Interviewer: What surface does the binder cover?

Designer: A mostly helical face of a Clp R domain-containing protein from Streptosporangiaceae, where small residues and a methionine lie among charged side chains. These structures and binding effects are computed, not measured, and may be mistaken.

Interviewer: The target is: MLRGLIRRRKVLHRPLERLLTDRARKALEAAGREARILGDDHPTSRHLLAGLARRDDSVAVMVLTRLGVDAGRTRIRAPEADLRSIVGQARLQAAGLGHAYIGTEHLLLGLIRQEGPQALGVGLEETRTQVVAVLHGR

The starting antibody Fv is: VH: QVQLVQSGAEVKKPGASVKVSCKASGYDFDINKIGWFRQAPGQGLEWIGDIDPEDGETNYNEIFKGKATMTADTSTNTAYMELSSLRSEDTAVYYCSRRTAGFAYDYWGQGTLVTVSS VL: DIQMTQRPDSLSASVGDRVTMSCKSSQSLYKSKFKMNFLTWYQQKPGQPPKLLIYWASTRQSGVPDRFSGSGSGTDFTFTISSLQPEDIATYYCQNSYKSPRTFGQGTKVEIK

This is the structural model for those sequences.
């Protein structure tokens, strides 16, 4: 209980660069680069999905695979959420799980929260369940 | 439907080179790495290496360094593996495959028989 | 390099039988960061490429029938066909998915009596 409250406060208030795992930072950098190469105005959920998928040993990719989502075959049809709003939600998802860091799993949860279940064909709660399962080795 | 289609069988003399192609369809080619494998007649599988189609980065099994060269062309969604200085023991079926989570390989090409004989 | 050793080299069984085979690695395939074993199982029928069945030691690939399962941890792994079918005649391979180079067991050939 107390340790969870301390982690929640840390993840809600610390600068993003101190919270990101290496794989999460690389996924965000790849999303930004993808948007620029494609000539898009700003990075969105579409670009983040591609960035996450390239981290094929990440928790996000493990969770997607368990849910039957093939990122190479998945296209977000009407991406509305920008990268900043997804990262903001990822912070809240990490806080809700009692985590003091932002990993690829939290970026994935933020993506689904902001786009809704139709974007990847999976809901937020079932994805969160798989994040917990992967992190606990189940 | 993810599909990997390889080039046809080849017959080569010792000392020659061969280049096997692997054309991908049904998914975004630059998302997944491509692995190459060898299976000599009646034998098990050997991993040759992986290539990242996005940037061309390769990871070779040490025993194939200097023998195999992997490349990829994202404009044609095609991976290539070239074998140089062929010897009779290089006679095998060569496979390409798509790498997925857990460093497993979920879709495989049909295989390319390379026969090396004098 | 991680050596993968399969047992038995071959087996014969009747349709409907429970079939098991083992795969032992020379090093642990357990990654504590992910709390998972990086061990993969493939089926290969004569004249065909390998087909992915099981990854992470026990996770079934999409579209693979429930009769195929994997278990084990560390260095000792088991692959099971709960009720052997005629179409399961194949050689089964385990793969080290833990680190490079990706190494395979020599295979277990399954035949019908």
């Amino acid at each position: 209980m107390l340790r969870g409250l301390i982690r929640r406060r840390k993840v809600l208030h610390r600068p993003l660069e101190r919270l990101l795992t290496d794989r999460a930072r690389k996924a965000l950098e790849a999303a930004g680069r993808e948007a620029r190469i494609l000539g898009d105005d700003h990075p969105t959920s579409r670009h983040l999905l591609a960035g996450l998928a390239r981290r094929d040993d990440s928790v996000a990719v493990m969770v997607l695979t368990r849910l039957g989502v093939d990122a190479g075959r998945t296209r977000i049809r009407a991406p509305e959420a920008d990268l900043r709003s997804i990262v903001g939600q990822a912070r809240l998802q990490a806080a809700g799980l009692g985590h003091a860091y932002i990993g690829t799993e939290h970026l994935l949860l933020g993506l689904i929260r902001q786009e809704g279940p139709q974007a990847l064909g999976v809901g937020l709660e079932e994805t969160r369940t798989q994040v917990v399962a992967v992190l606990h080795g189940r | 439907q993810v599909q990997l289609v390889q080039s046809g069988a080849e017959v080569k003399k010792p000392g020659a080179s061969v280049k096997v192609s692997c054309k991908a369809s049904g998914y975004d080619f630059d998302i997944n790495k491509i692995g190459w494998f060898r299976q000599a007649p009646g034998q098990g599988l050997e991993w040759i290496g992986d290539i990242d189609p996005e940037d061309g980065e390769t990871n070779y099994n040490e025993i194939f360094k200097g023998k195999a060269t992997m490349t990829a062309d994202t404009s044609t969604n095609t991976a290539y593996m070239e074998l140089s200085s062929l010897r009779s023991e290089d006679t095998a079926v060569y496979y390409c495959s798509r790498r997925t989570a857990g460093f497993a390989y979920d879709y495989w090409g049909q295989g390319t028989l390379v026969t090396v004989s004098s | 390099d991680i050596q993968m050793t399969q047992r038995p080299d071959s087996l014969s069984a009747s349709v409907g039988d429970r079939v098991t085979m083992s795969c032992k690695s020379s090093q642990s395939l357990y990654k504590s960061k992910f709390k998972m074993n990086f061990l993969t199982w493939y089926q290969q029928k004569p004249g065909q490429p390998p087909k992915l069945l099981i990854y992470w030691a026990s996770t079934r690939q999409s579209g693979v029938p429930d009769r195929f399962s994997g278990s084990g941890s560390g260095t000792d792994f088991t692959f099971t066909i709960s009720s052997l079918q005629p179409e399961d005649i194949a050689t089964y391979y385990c793969q080290n998915s833990y680190k490079s180079p990706r190494t395979f067991g020599q295979g277990t050939k399954v035949e019908i009596k």

How are residues labelled?

Designer: Sequentially along each chain. Antibody residues are marked heavy or light; the rest are the target's.

Interviewer: Would heavy Tyr27Arg + light Tyr55Phe change binding?

Designer: Yes, it is predicted to be far weaker. Heavy Tyr27 in CDR-H1 rests against Gly72, and framework light Tyr55 against Thr65. The variant has no reliable placement, so I can't apportion blame.

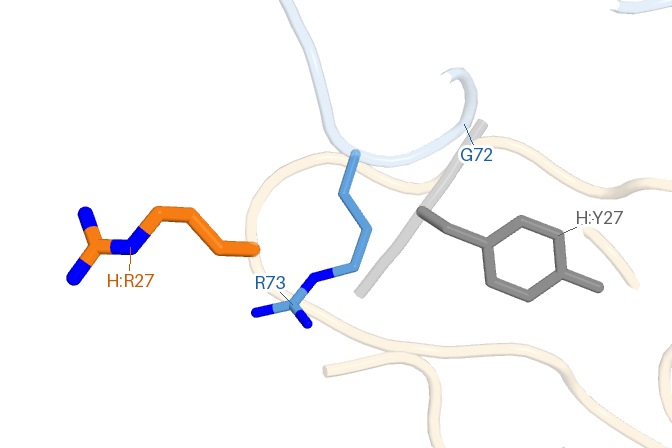
Heavy Tyr27Arg near Gly72 and Arg73, overlaid on the earlier pose, with the old side chain gray, the new orange and target residues blue. Throughout, dashed lines are the polar contacts of just the one model drawn; a bond that most other predictions lack is treated as absent in the text.

Interviewer: Can I order heavy Ile31Arg + heavy Arg98Asp without losing binding?

Designer: No, predicted binding plummets. Heavy Ile31 covers Ala50, Ala53 and Gly72, while heavy Arg98 in CDR-H3 pairs with Asp70. The new arrangement is uncertain, but aspartate could repel Asp70.

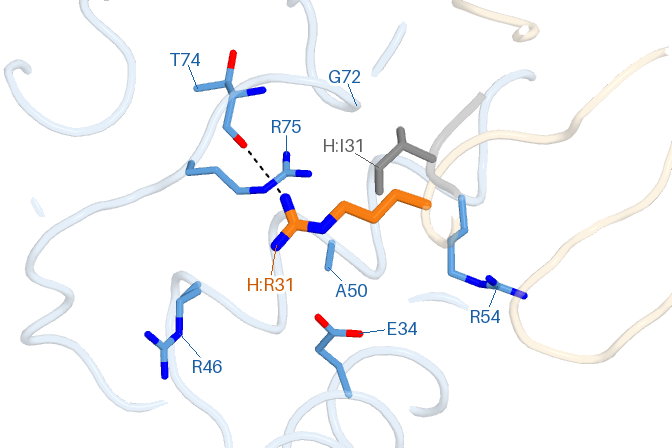
Heavy Ile31Arg with Ala50, Arg54 and Gly72.

Interviewer: Does heavy Phe103Met + light Lys33Gln weaken binding?

Designer: No, the prediction is stronger, making this the working design. Heavy Met103 keeps the ring's contact with Asp57. Light Gln33 in CDR-L1 only grazes Arg23, plausibly relieving the lysine's repulsion.

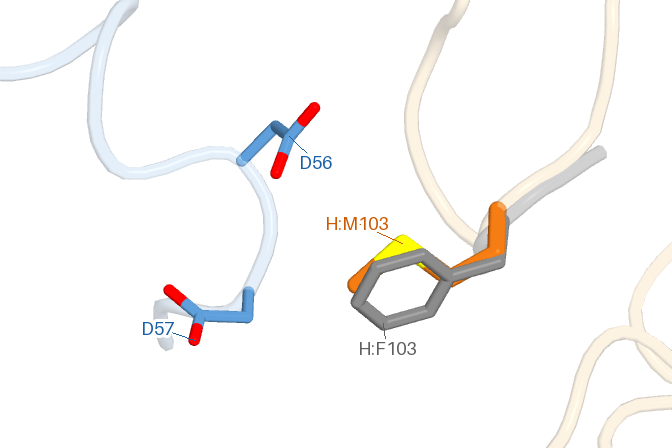
Heavy Phe103Met beside Asp56 and Asp57.

Interviewer: Would heavy Glu54Ser + light Phe34Leu make a difference?

Designer: Essentially none is predicted, so neither stays. Heavy Ser54 in CDR-H2 hydrogen-bonds to Arg54, which the glutamate leans against. Light Leu34 matches phenylalanine's contacts with Asp57, Ser58, Val59 and Met62.

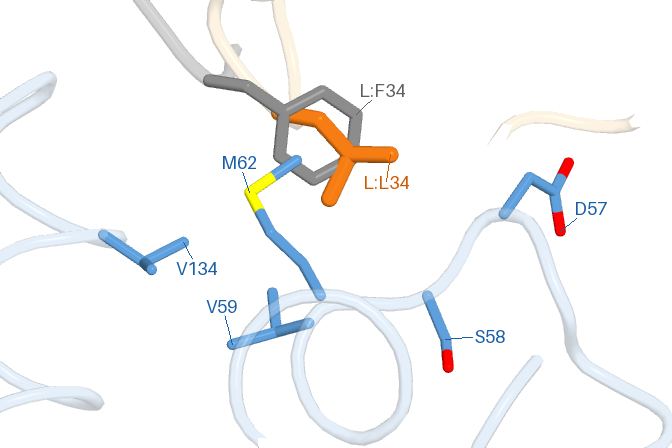
Light Phe34Leu with Asp57, Ser58, Val59 and Met62.

Interviewer: Is heavy Asp30Thr + light Met36Gln safe to order?

Designer: Yes, binding should improve greatly, and both join the working design. Heavy Thr30 trades a salt bridge to Arg54 for a hydrogen bond, keeps the backbone bond, and removes a negative charge near Glu34. Light Gln36 settles against Met62, which the methionine only brushes. Either could explain the gain.

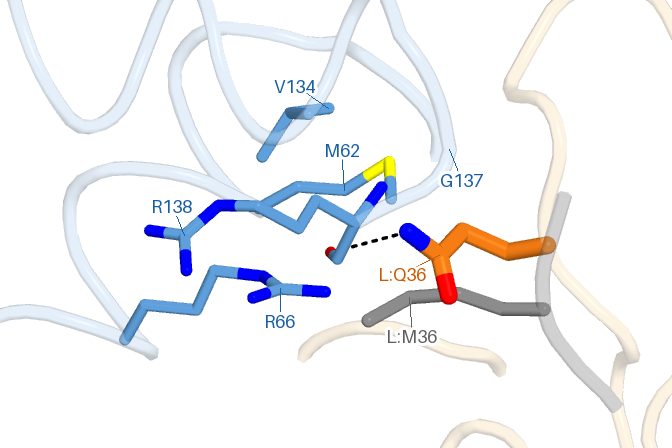
Light Met36Gln near Met62 and Arg66.

Interviewer: Does light Phe34Leu + light Thr59Asp weaken binding?

Designer: No, modelled binding strengthens, and both carry forward. Light Leu34 loses Met62 but retains its other contacts. In CDR-L2, light Asp59 turns a glancing contact with Arg66 into a salt bridge. That is the likelier cause, though this round doesn't isolate it.

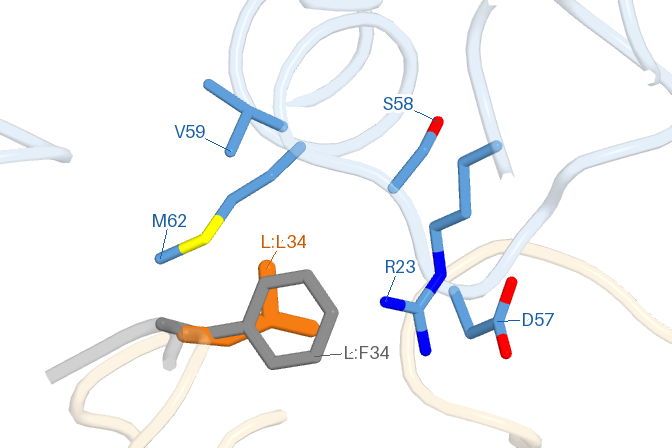
Light Phe34Leu beside Asp57, Ser58, Val59 and Met62.

Interviewer: Would heavy Tyr27Phe + light Leu34Ile bind differently?

Designer: Yes, far more weakly in the prediction. The antibody shifts, and neither residue keeps a stable contact, abandoning Gly72 and the Asp57 loop. The missing hydroxyl or altered branching might matter; the contacts don't say which.

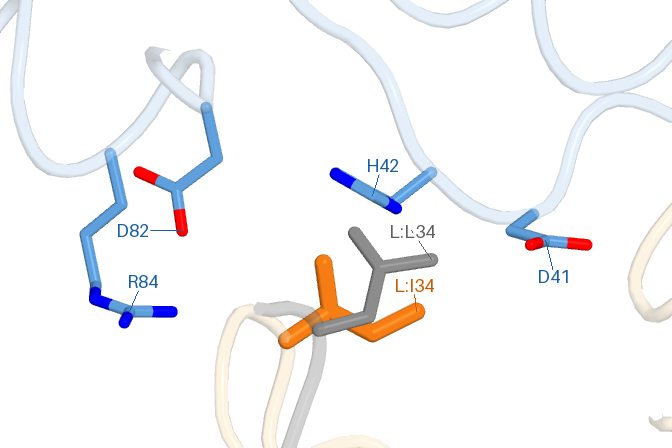
Light Leu34Ile with Asp41, His42, Asp82 and Arg84, the old binder overlaid on the new pose.

Interviewer: Can I order heavy Ile31Val + heavy Glu54Ile without worry?

Designer: Yes, binding should hold steady, though the working design stands. Heavy Val31 keeps Ala50 and Gly72 and adds Ala71. Heavy Ile54 gives up a salt bridge to Arg33 but lies against Glu34, Ile37 and Arg54, perhaps compensating.

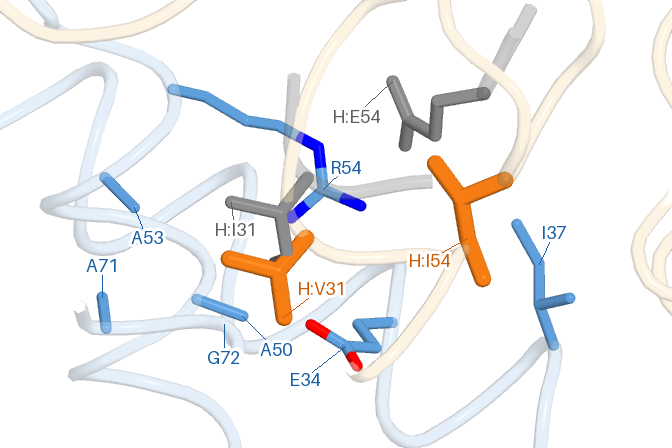
Heavy Ile31Val + heavy Glu54Ile with Glu34, Ile37, Ala50, Arg54, Ala71 and Gly72.

Interviewer: Does heavy Arg98Asn + heavy Arg99Val weaken binding?

Designer: Yes, sharply, by prediction. These CDR-H3 arginines pair with Asp70 and Asp56 respectively. Neutral replacements cannot form salt bridges, which may be why no dependable complex emerges.

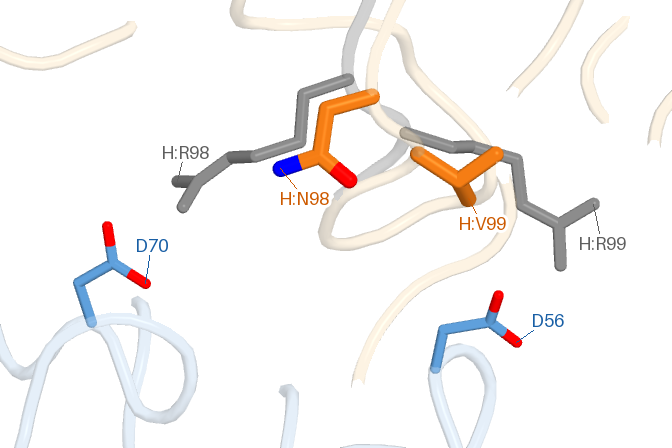
Heavy Arg98Asn + heavy Arg99Val near Asp56 and Asp70.

Interviewer: Would heavy Ile31Asp + heavy Arg99Lys alter binding?

Designer: Yes, expect it to be much weaker, with the docking unresolved. Aspartate brings charge where isoleucine covers Ala50 and Gly72. Lysine stays positive but lacks arginine's reach and forked tip for holding Asp56. Either could be responsible.

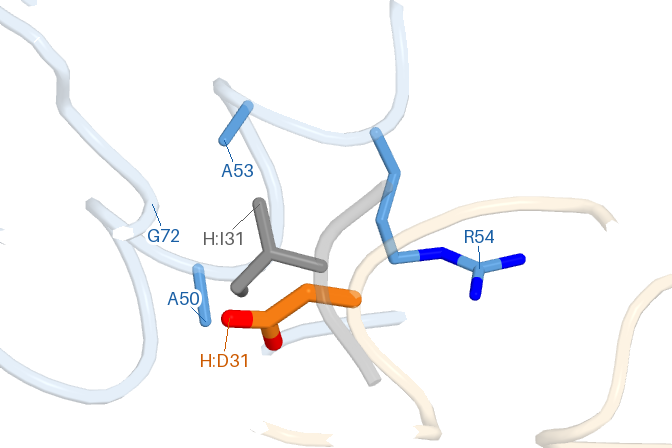
Heavy Ile31Asp with Ala50, Ala53, Arg54 and Gly72.

Interviewer: Can I order heavy Thr30Tyr + light Gln36Met and keep the binding?

Designer: No, predicted binding drops. Heavy Tyr30 loses threonine's side-chain bond to Arg54 but gains Glu34 and Ala50. Light Met36 touches Met62, as glutamine does. The contacts don't clearly explain the loss.

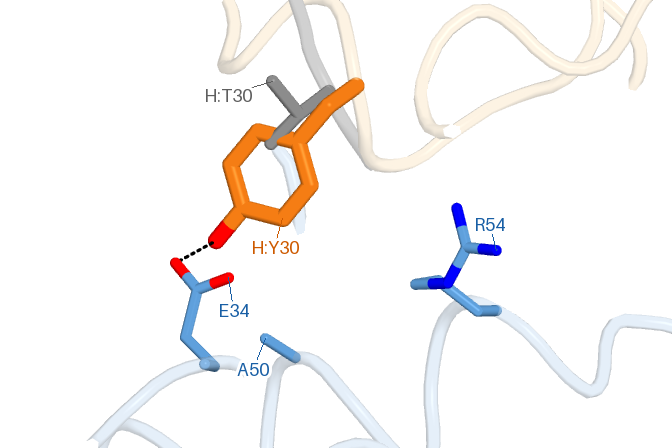
Heavy Thr30Tyr with Glu34, Ala50 and Arg54.

Interviewer: Does heavy Glu54Gly + light Gln36Ser weaken binding?

Designer: No, predicted binding looks unaffected, and neither is adopted. Heavy Gly54 loses the Arg33 bridge and hardly reaches Arg54, while light Ser36 only skims Met62. New bridges from heavy Asp52 and heavy Asp55 to Arg54 may compensate.

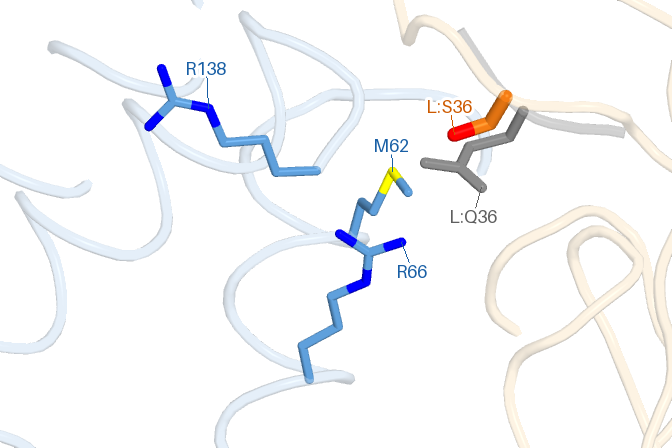
Light Gln36Ser near Met62 and Arg66.

Interviewer: Would heavy Arg98His + light Leu34Glu bind any differently?

Designer: Yes, the prediction is weaker. Histidine, shorter and mostly neutral, lets go of Asp70. Light Glu34 leaves the Asp57 loop for a salt bridge with Arg23, and heavy Tyr27 and heavy Asp28 lose Gly72. The new bridge apparently can't offset these losses.

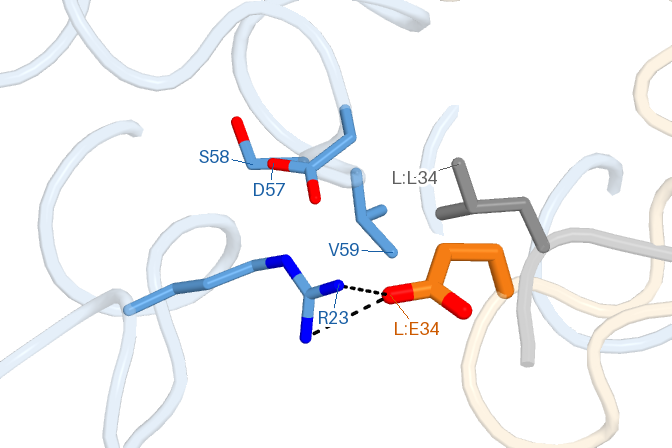
Light Leu34Glu with Arg23, Asp57, Ser58 and Val59.

Interviewer: Is heavy Arg98His + light Trp56Ala a safe order?

Designer: No, binding should fall steeply. This removes both Asp70's partner and the large CDR-L2 ring against Met62, and no trustworthy pose remains. The harsher result hints that the tryptophan matters.

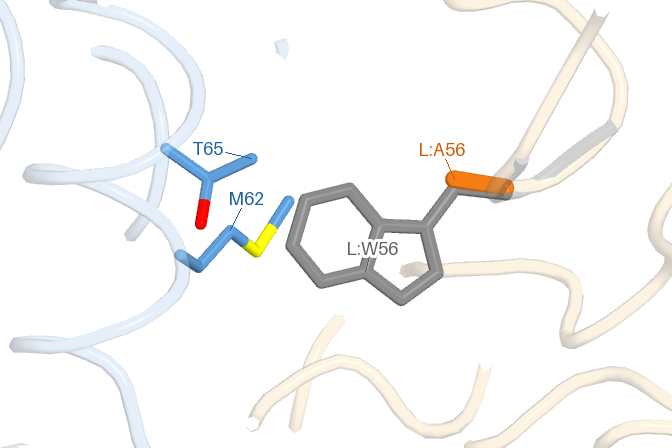
Light Trp56Ala near Met62 and Thr65, overlaid on the earlier pose.

Interviewer: Does heavy Gly26Glu + heavy Tyr27Glu weaken binding?

Designer: Yes, in the prediction it does. Heavy Glu26 turns a faint contact with Arg73 into a backbone hydrogen bond, but heavy Glu27 merely grazes Gly72 and Arg73. Losing tyrosine's fit against Gly72 may outweigh that gain.

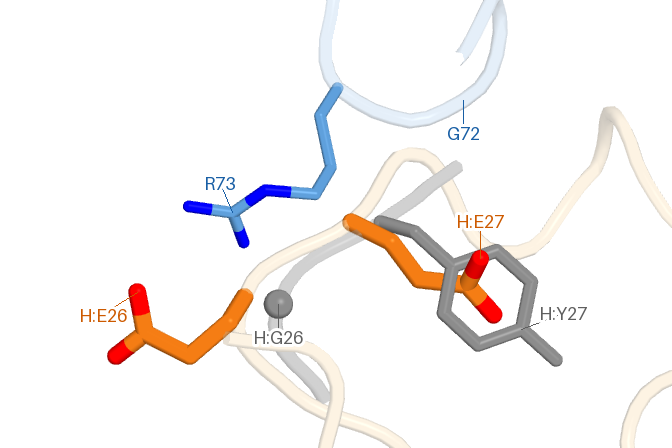
Heavy Gly26Glu + heavy Tyr27Glu beside Gly72 and Arg73.

Interviewer: Which design comes out best?

Designer: The one carrying heavy Asp30Thr + heavy Phe103Met + light Lys33Gln + light Phe34Leu + light Met36Gln + light Thr59Asp. It is predicted to bind far better than the start, with a confidently modelled interface.

Its sequence is: VH: QVQLVQSGAEVKKPGASVKVSCKASGYDFTINKIGWFRQAPGQGLEWIGDIDPEDGETNYNEIFKGKATMTADTSTNTAYMELSSLRSEDTAVYYCSRRTAGMAYDYWGQGTLVTVSS VL: DIQMTQRPDSLSASVGDRVTMSCKSSQSLYKSQLKQNFLTWYQQKPGQPPKLLIYWASDRQSGVPDRFSGSGSGTDFTFTISSLQPEDIATYYCQNSYKSPRTFGQGTKVEIK

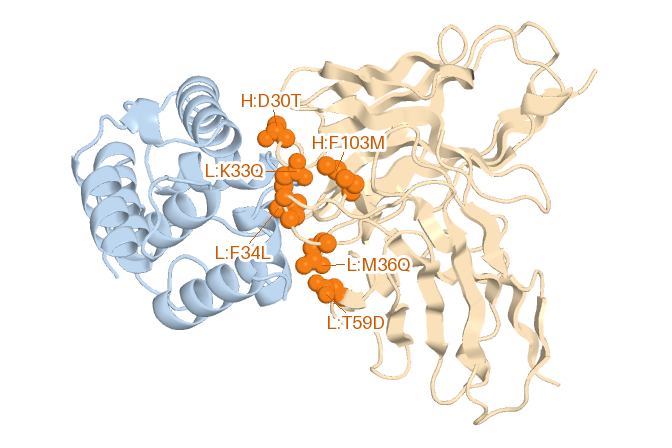
The final complex, target pale blue and binder pale orange, with side chains differing from the start as orange spheres.

Interviewer: What does this target want from a binder?

Designer: The predictions favor heavy Arg98 and heavy Arg99 opposite Asp70 and Asp56, and acidic light Asp59 opposite Arg66. They favor heavy Tyr27 against Gly72, isoleucine or valine at heavy 31 over Ala50, light Leu34 along the Asp57 loop, and light Trp56 against Met62. Neutral polar residues seem to suit heavy 30, light 33 and light 36, while heavy 54 tolerates varied side chains.

Mutations come in pairs, so individual preferences are inferences. Still, the predictions argue against charge at heavy 31, like charges facing Arg23, and replacing heavy Tyr27 or either CDR-H3 arginine, even with something similar.